# Fitting a minibinder to a CinA domain

The target is a CinA C-terminal domain-containing protein from unclassified Gammaproteobacteria. The site of interest spans an exposed beta strand and the helices and loops around it.

Target sequence: MNEISQIIKKIKRLSESKKLMISSVESCTGGLISKLLTDFPGSSSFFDSAIVSYSNNSKIRLLNVSPNTLSAFGAVSDRVVIEMAENMIRISSCSIAIAVSGIMGPNSDDTDKPVGLVWICIMSSNGLCYTKSLNLKGSRKENREKTAHEGLTYLYDFLNQL

Starting minibinder, 64 residues long: MVRIIYEVIEEDDDELIAKFLVRDPDDGEWFLVILRVRDPDNEEARELFERFVEFLRRRFRRRQ

In silico complex, binder last:
Amino acid sequence: MNEISQIIKKIKRLSESKKLMISSVESCTGGLISKLLTDFPGSSSFFDSAIVSYSNNSKIRLLNVSPNTLSAFGAVSDRVVIEMAENMIRISSCSIAIAVSGIMGPNSDDTDKPVGLVWICIMSSNGLCYTKSLNLKGSRKENREKTAHEGLTYLYDFLNQL
Amino acid sequence: MVRIIYEVIEEDDDELIAKFLVRDPDDGEWFLVILRVRDPDNEEARELFERFVEFLRRRFRRRQ
Repeated sequence: MNEISQIIKKIKRLSESKKLMISSVESCTGGLISKLLTDFPGSSSFFDSAIVSYSNNSKIRLLNVSPNTLSAFGAVSDRVVIEMAENMIRISSCSIAIAVSGIMGPNSDDTDKPVGLVWICIMSSNGLCYTKSLNLKGSRKENREKTAHEGLTYLYDFLNQL
Repeated sequence: MVRIIYEVIEEDDDELIAKFLVRDPDDGEWFLVILRVRDPDNEEARELFERFVEFLRRRFRRRQ
């Protein structure tokens, strides 16, 4: 049984025991976090929903991310992933949201941010919010996978402290 | 072993924030970890914040 499968099972157990529902809000990972969270039967006991907001316009339209926040800080920023998570909690039945945004490579459209920069947010409906940056060095595929795996590890850490 | 290089805890009327600048020795990169509570008057949320700060300090161990 691989490491990520063990983490998912731990997330399931913690979420069920604490009566928490989880939603994901993805961009750069393309749905990989939600895929991993739903890999095993019975995931509806802890997983509510996912949104993949790949474009800036979709972040505005689907998640009500402020156009001013996107303009001021860029899509790959702690400020934007916080709004993604916050707004996901508002529109879903979740008590926990995990949001990610990053530059997977090989090229960057953002003029001042490097390939491999990722921001991850984990937010509780009680107001506790955890954000972390990553600086990834792999291929596009490796960076997407690493983002999902790190995000799920932080999700577990966050749940374990609640 | 990752280590905290800088830590600050700030509070104003709107939120309680802990910021950690952390170095990853495997790739020499710096990363930020930020913990927030939007309602600092909420006793339950404040207790969770403090517990999570202690968890982060242990996980990342402070620099000498």

The binder lays its third strand alongside the target's strand, with its first helix resting nearby. All structures and binding effects here come from computation, not measurement. Each trial alters the template, meaning the best design so far.

## 1. Positions 32 and 51

The binder's Leu32, on the strand, touches the target's Trp119 and pairs backbones with Ser133, while its helical Arg51 hydrogen-bonds to the backbone of target Gln161. Does changing leucine 32 to isoleucine and arginine 51 to glutamate raise binding?

It doesn't; predicted binding is flat, and the template stays. Ile32 keeps the same contacts, while Glu51 only grazes Gln161, suggesting that the arginine's bond is dispensable. Binder Arg38 also gains a backbone bond to target Gly127.

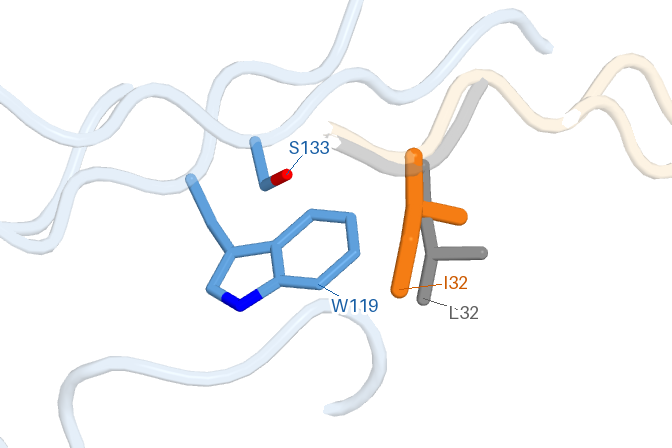
Leucine 32 (gray) to isoleucine (orange), with the target's Trp119 and Ser133 in blue. Only one of the repeated predictions is pictured each time, with dashes for its possible hydrogen bonds; only those that persist from model to model count as bonds in the text.

## 2. Position 38

In a binder loop, Arg38 forms a salt bridge with target Glu86. What does arginine 38 to leucine do to recognition of the target?

Predicted recognition improves, and this becomes the template. Leu38 rests against target Met123 and bonds through its backbone to Gly127. Elsewhere, binder Ile34 meets target Trp119, and binder Asn42 bonds to target Asn126. Since the Gly127 bond appears in trial 1 without a gain, the hydrophobic contact is a likelier cause.

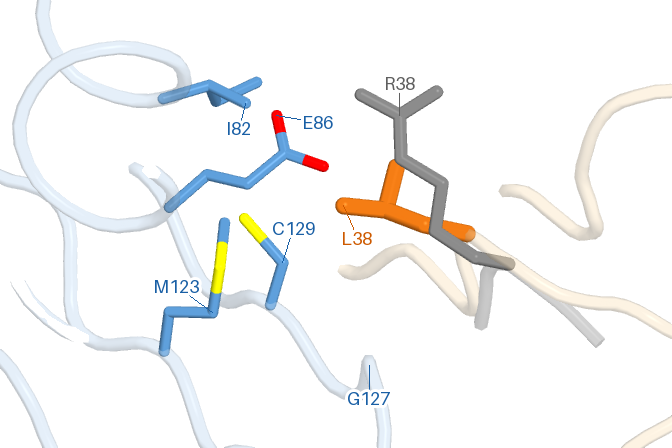
Arginine 38 to leucine, near target Glu86, Met123 and Gly127.

## 3. Position 32

Binder Leu32 still lies against target Trp119 and pairs with Ser133. How would you describe the impact of leucine 32 to glutamate?

Negligible, the prediction says, so leucine stays. Glu32 preserves both interactions. The position is probably tolerant because its hydrogen bonds use the backbone.

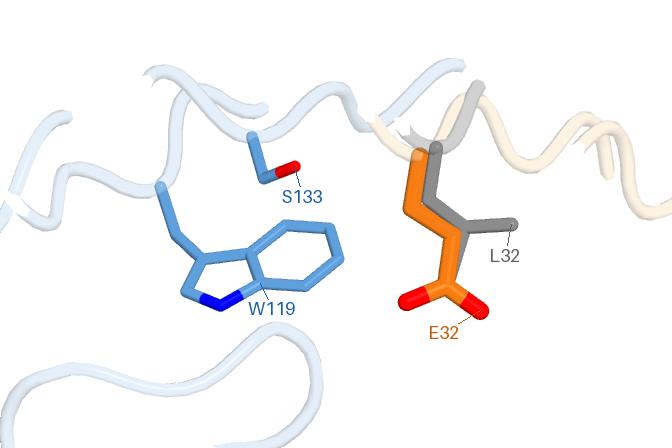
Leucine 32 to glutamate, beside target Trp119 and Ser133.

## 4. Position 29

Early in the binder's strand, Glu29 makes a salt bridge with target Lys137. Does glutamate 29 to glutamine raise binding?

No, computed binding holds about level, and the template is unchanged. Gln29 only brushes target Asn135 and Lys137, while binder Arg36 gains a hydrogen bond to target Thr131. The charge pair seems to contribute little.

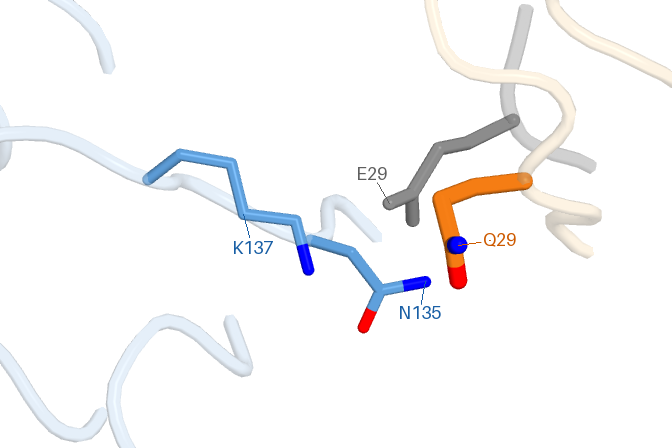
Glutamate 29 to glutamine, with target Asn135 and Lys137.

## 5. Position 52

From the binder's helix, Phe52 nestles among target Tyr130, Phe158 and Gln161. How does phenylalanine 52 to leucine affect recognition?

Modelled recognition suffers, so phenylalanine remains. Leu52 keeps Phe158 and Gln161 but trades Tyr130 for target Leu128, which in turn loses contact with binder Leu35. A smaller side chain probably cannot span this aromatic patch as the ring does.

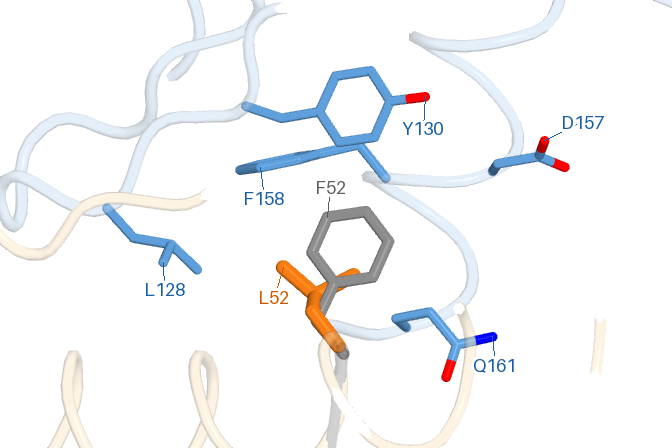
Phenylalanine 52 to leucine, among target Leu128, Tyr130, Phe158 and Gln161.

## 6. Position 49

One helical turn earlier, binder Phe49 covers target Leu128. What is the impact of phenylalanine 49 to glutamine?

Strongly negative, by prediction, and the substitution is dropped. The binder can no longer be placed reliably, so its new contacts are unknown. A polar amide is presumably a poor cover for hydrophobic leucine.

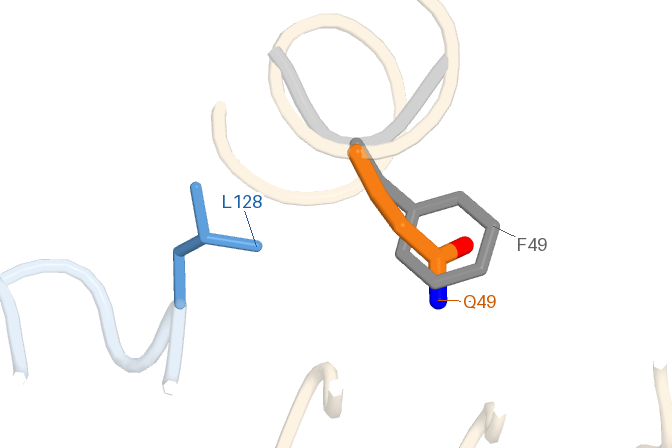
Phenylalanine 49 to glutamine, with target Leu128.

## 7. Position 29

The template retains the bridge from its Glu29 to target Lys137. Does glutamate 29 to methionine strengthen binding?

It doesn't; expected binding is much the same, and glutamate stays. Met29 finds no lasting partner on the target, further evidence that this bridge is optional.

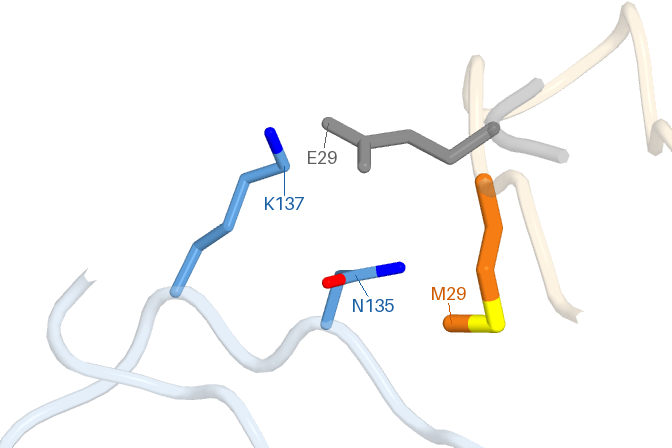
Glutamate 29 to methionine, near target Asn135 and Lys137.

## 8. Positions 35 and 56

The binder's strand sets Leu35 against target Leu128 and Tyr130, and its helix brings Leu56 to the same tyrosine. What happens to recognition with leucine 35 to isoleucine plus leucine 56 to isoleucine?

It looks essentially the same in the model, and neither is kept. Both isoleucines merely skim the target, while binder Arg36 gains contact with target Cys129. Retaining hydrophobic character may be enough in this combination.

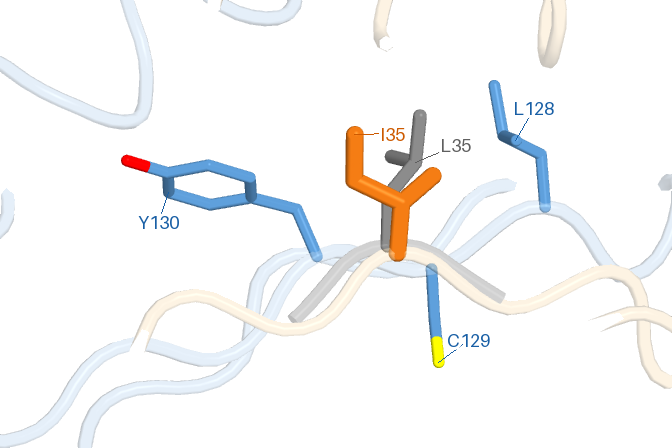
Leucine 35 to isoleucine, with target Leu128, Cys129 and Tyr130.

## 9. Position 35

Binder Leu35 therefore still sits against target Leu128 and Tyr130. How would you describe the impact of leucine 35 to glutamine?

Predicted to be very negative, so the template stands. No dependable bound arrangement emerges. Glutamine is close to leucine in size, which points to the cost of burying a polar group.

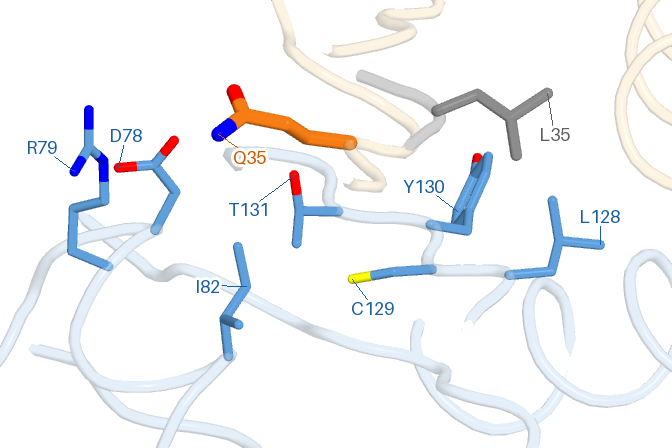
Leucine 35 to glutamine, overlaid on the template's pose near target Leu128, Cys129 and Tyr130.

## 10. Positions 31 and 45

On the binder's strand, Phe31 leans on target Lys132; on its helix, Ala45 touches target Asn126. Do phenylalanine 31 to glutamate and alanine 45 to valine together raise binding?

They do in the prediction, and both enter the template. Glu31 forms a salt bridge with Lys132 and touches target Ser133 and Leu134, while Val45 adds target Leu128. Binder Arg36 bonds to target Thr131, though the Ile34 and Asn42 contacts from trial 2 disappear. Charge pairing, fuller hydrophobic packing or both could explain the gain.

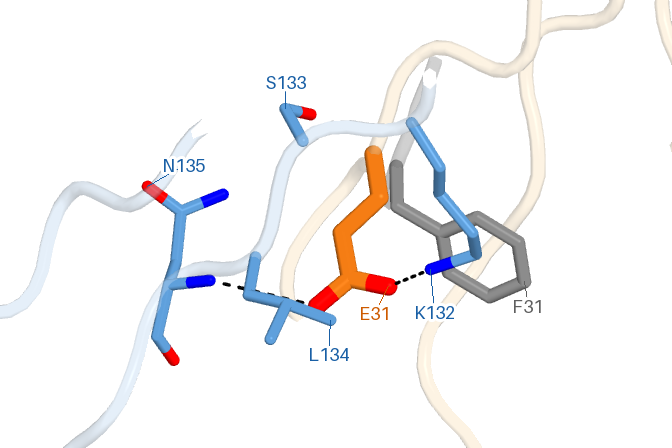
Phenylalanine 31 to glutamate, beside target Lys132, Ser133 and Leu134.

## 11. Position 33

Midway along the binder's strand, Val33 contacts target Tyr130 and Lys132. What does valine 33 to isoleucine do to recognition?

Computed recognition improves, and Ile33 joins the template. Its partners are unchanged, so the contacts alone do not explain why. The extra carbon may fill the space between them more snugly.

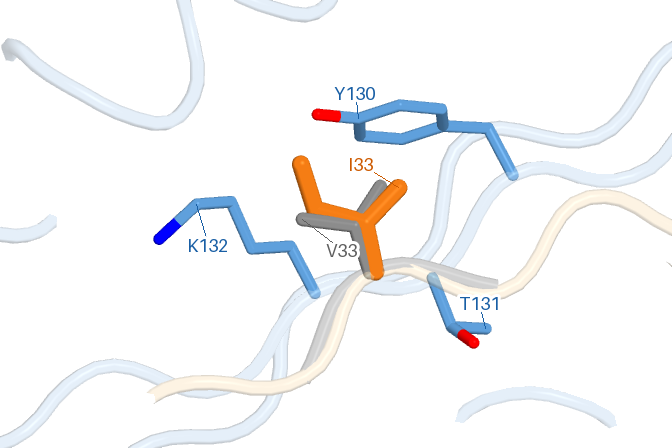
Valine 33 to isoleucine, with target Tyr130, Thr131 and Lys132.

## 12. Position 48

Leu48, on the binder's helix, meets the target's last residue, Leu162. What impact does leucine 48 to tyrosine have on binding?

A negative one is predicted, so leucine stays. Tyr48 still touches Leu162, leaving no obvious explanation in the contacts. Its bulk or polar hydroxyl may suit the spot less well.

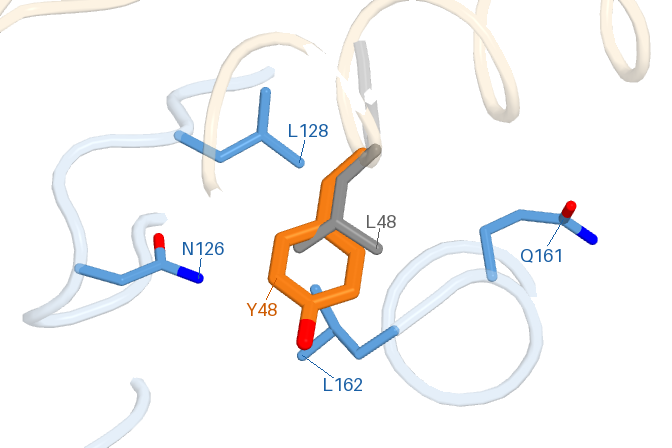
Leucine 48 to tyrosine, near target Leu128, Gln161 and Leu162.

## 13. Positions 37 and 52

Binder Val37, at the strand's end, lightly brushes target Gly127 and Leu128, while binder Phe52 engages Tyr130, Phe158 and Gln161. Do valine 37 to isoleucine and phenylalanine 52 to glycine raise binding?

They don't; predicted binding falls sharply, and both are discarded. The model finds no trustworthy placement. Glycine removes the ring and tends to destabilise helices, so trial 5 makes it the main suspect, although Ile37 is never tested alone.

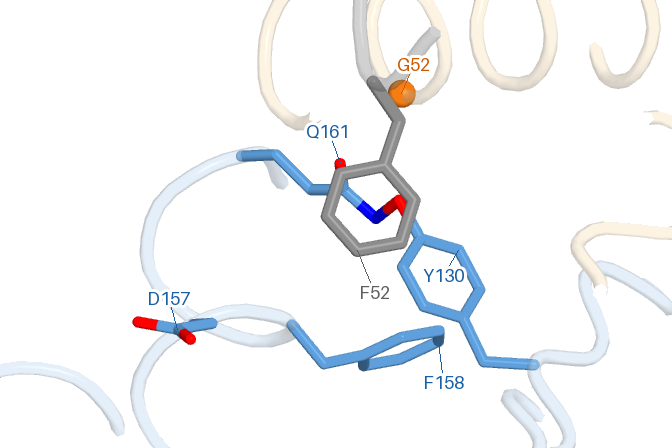
Phenylalanine 52 to glycine, with target Tyr130, Phe158 and Gln161.

## 14. Position 35

In the current template, Leu35 continues to press against target Leu128 and Tyr130. How does leucine 35 to isoleucine, by itself, affect recognition?

Recognition is predicted to suffer, and leucine is retained. Ile35 makes only glancing contact with target Leu128, Cys129 and Tyr130, perhaps because it branches closer to the backbone. Trial 8 shows similar loosening without a penalty, so the cost may depend on the template or on the accompanying Ile56.

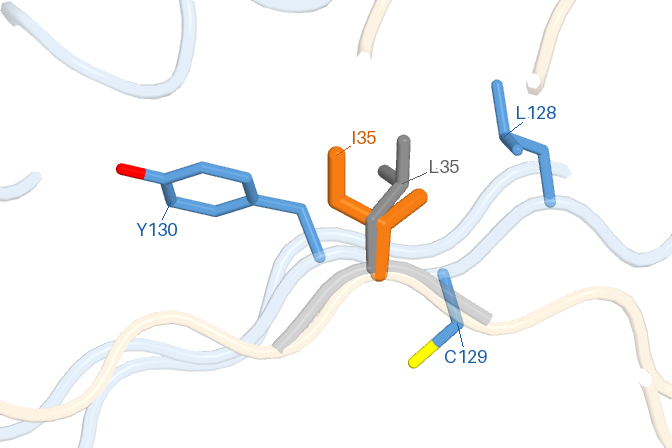
Leucine 35 to isoleucine, beside target Leu128, Cys129 and Tyr130.

## 15. Position 35

With binder Leu35 again facing target Leu128 and Tyr130, how would you describe the impact of leucine 35 to phenylalanine?

Severely negative, as computed, and the template holds. Phe35 keeps those partners and adds target Cys129 and Phe158, while binder Glu31 loses a hydrogen bond to the backbone of target Asn135. The ring may crowd the interface and shift the strand: touching more of the target need not mean fitting it better.

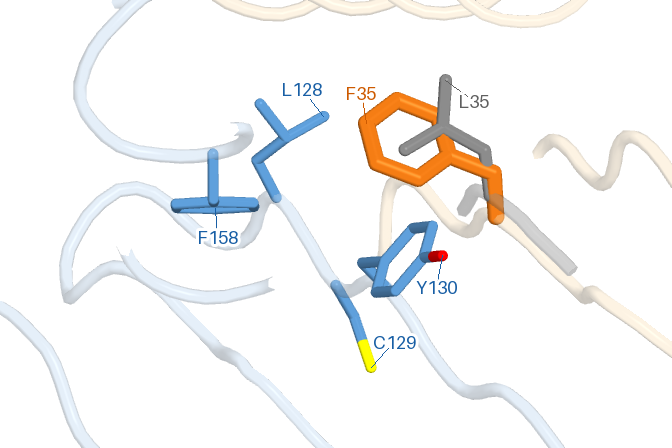
Leucine 35 to phenylalanine, among target Leu128, Cys129, Tyr130 and Phe158.

## 16. Positions 31 and 55

Binder Glu31 bridges to target Lys132, touches Ser133 and Leu134, and bonds to Asn135. On the binder's helix, Phe55 lies over target Asp157 and Gln161. Do glutamate 31 to aspartate and phenylalanine 55 to aspartate raise binding?

No, they lower predicted binding, and neither is adopted. Asp31 keeps the salt bridge but loses Leu134. Asp55 retains only Gln161, and binder Phe52 slips from target Tyr130 to Leu128. Lost packing or repulsion from Asp157 could be responsible, but the substitutions cannot be judged separately.

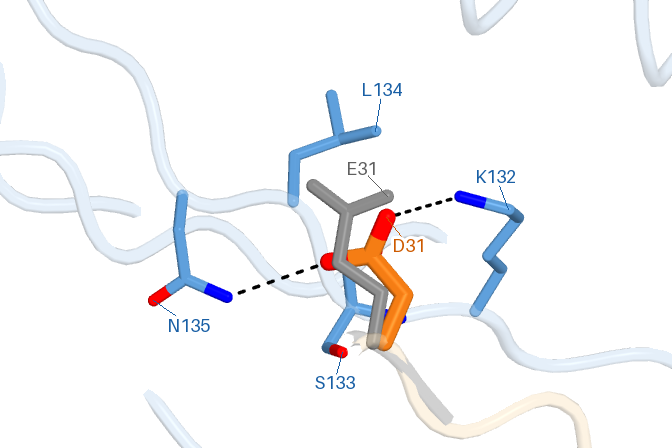
Glutamate 31 to aspartate, with target Lys132, Ser133, Leu134 and Asn135.

## The resulting design

The best design carries arginine 38 to leucine, phenylalanine 31 to glutamate, alanine 45 to valine and valine 33 to isoleucine. It is predicted to bind far better than the start, with a confidently modelled interface.

Final sequence: MVRIIYEVIEEDDDELIAKFLVRDPDDGEWELIILRVLDPDNEEVRELFERFVEFLRRRFRRRQ

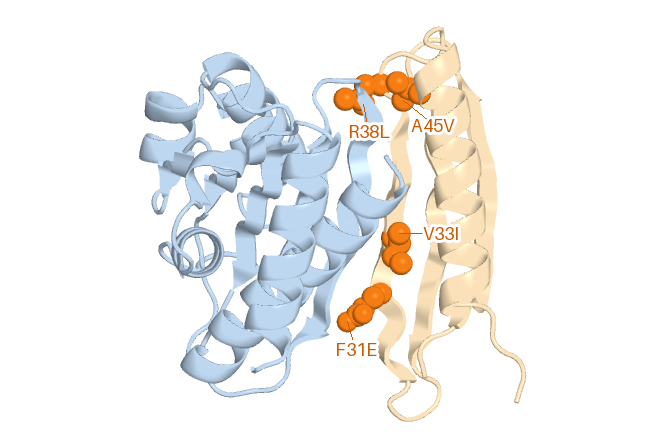
The final complex, with the target pale blue, the binder pale orange and the substituted side chains as orange spheres.

## What this target wants

The predictions favor a binder strand paired backbone to backbone with the target's Cys129, Thr131 and Ser133, plus hydrophobic cover for its Leu128, Tyr130 and Phe158. On the binder, that means leucine at 35, phenylalanine at 49 and 52, and isoleucine at 33.

Around this core, they favor leucine at 38 and 48 and, tested only together, glutamate at 31 with valine at 45. Binder positions 29 and 32 tolerate the substitutions tried.

They argue against glutamine at 35 or 49, an aromatic ring at 35, a smaller side chain at 52, tyrosine at 48, and paired aspartates at 31 and 55. At position 35, even isoleucine can carry a predicted cost.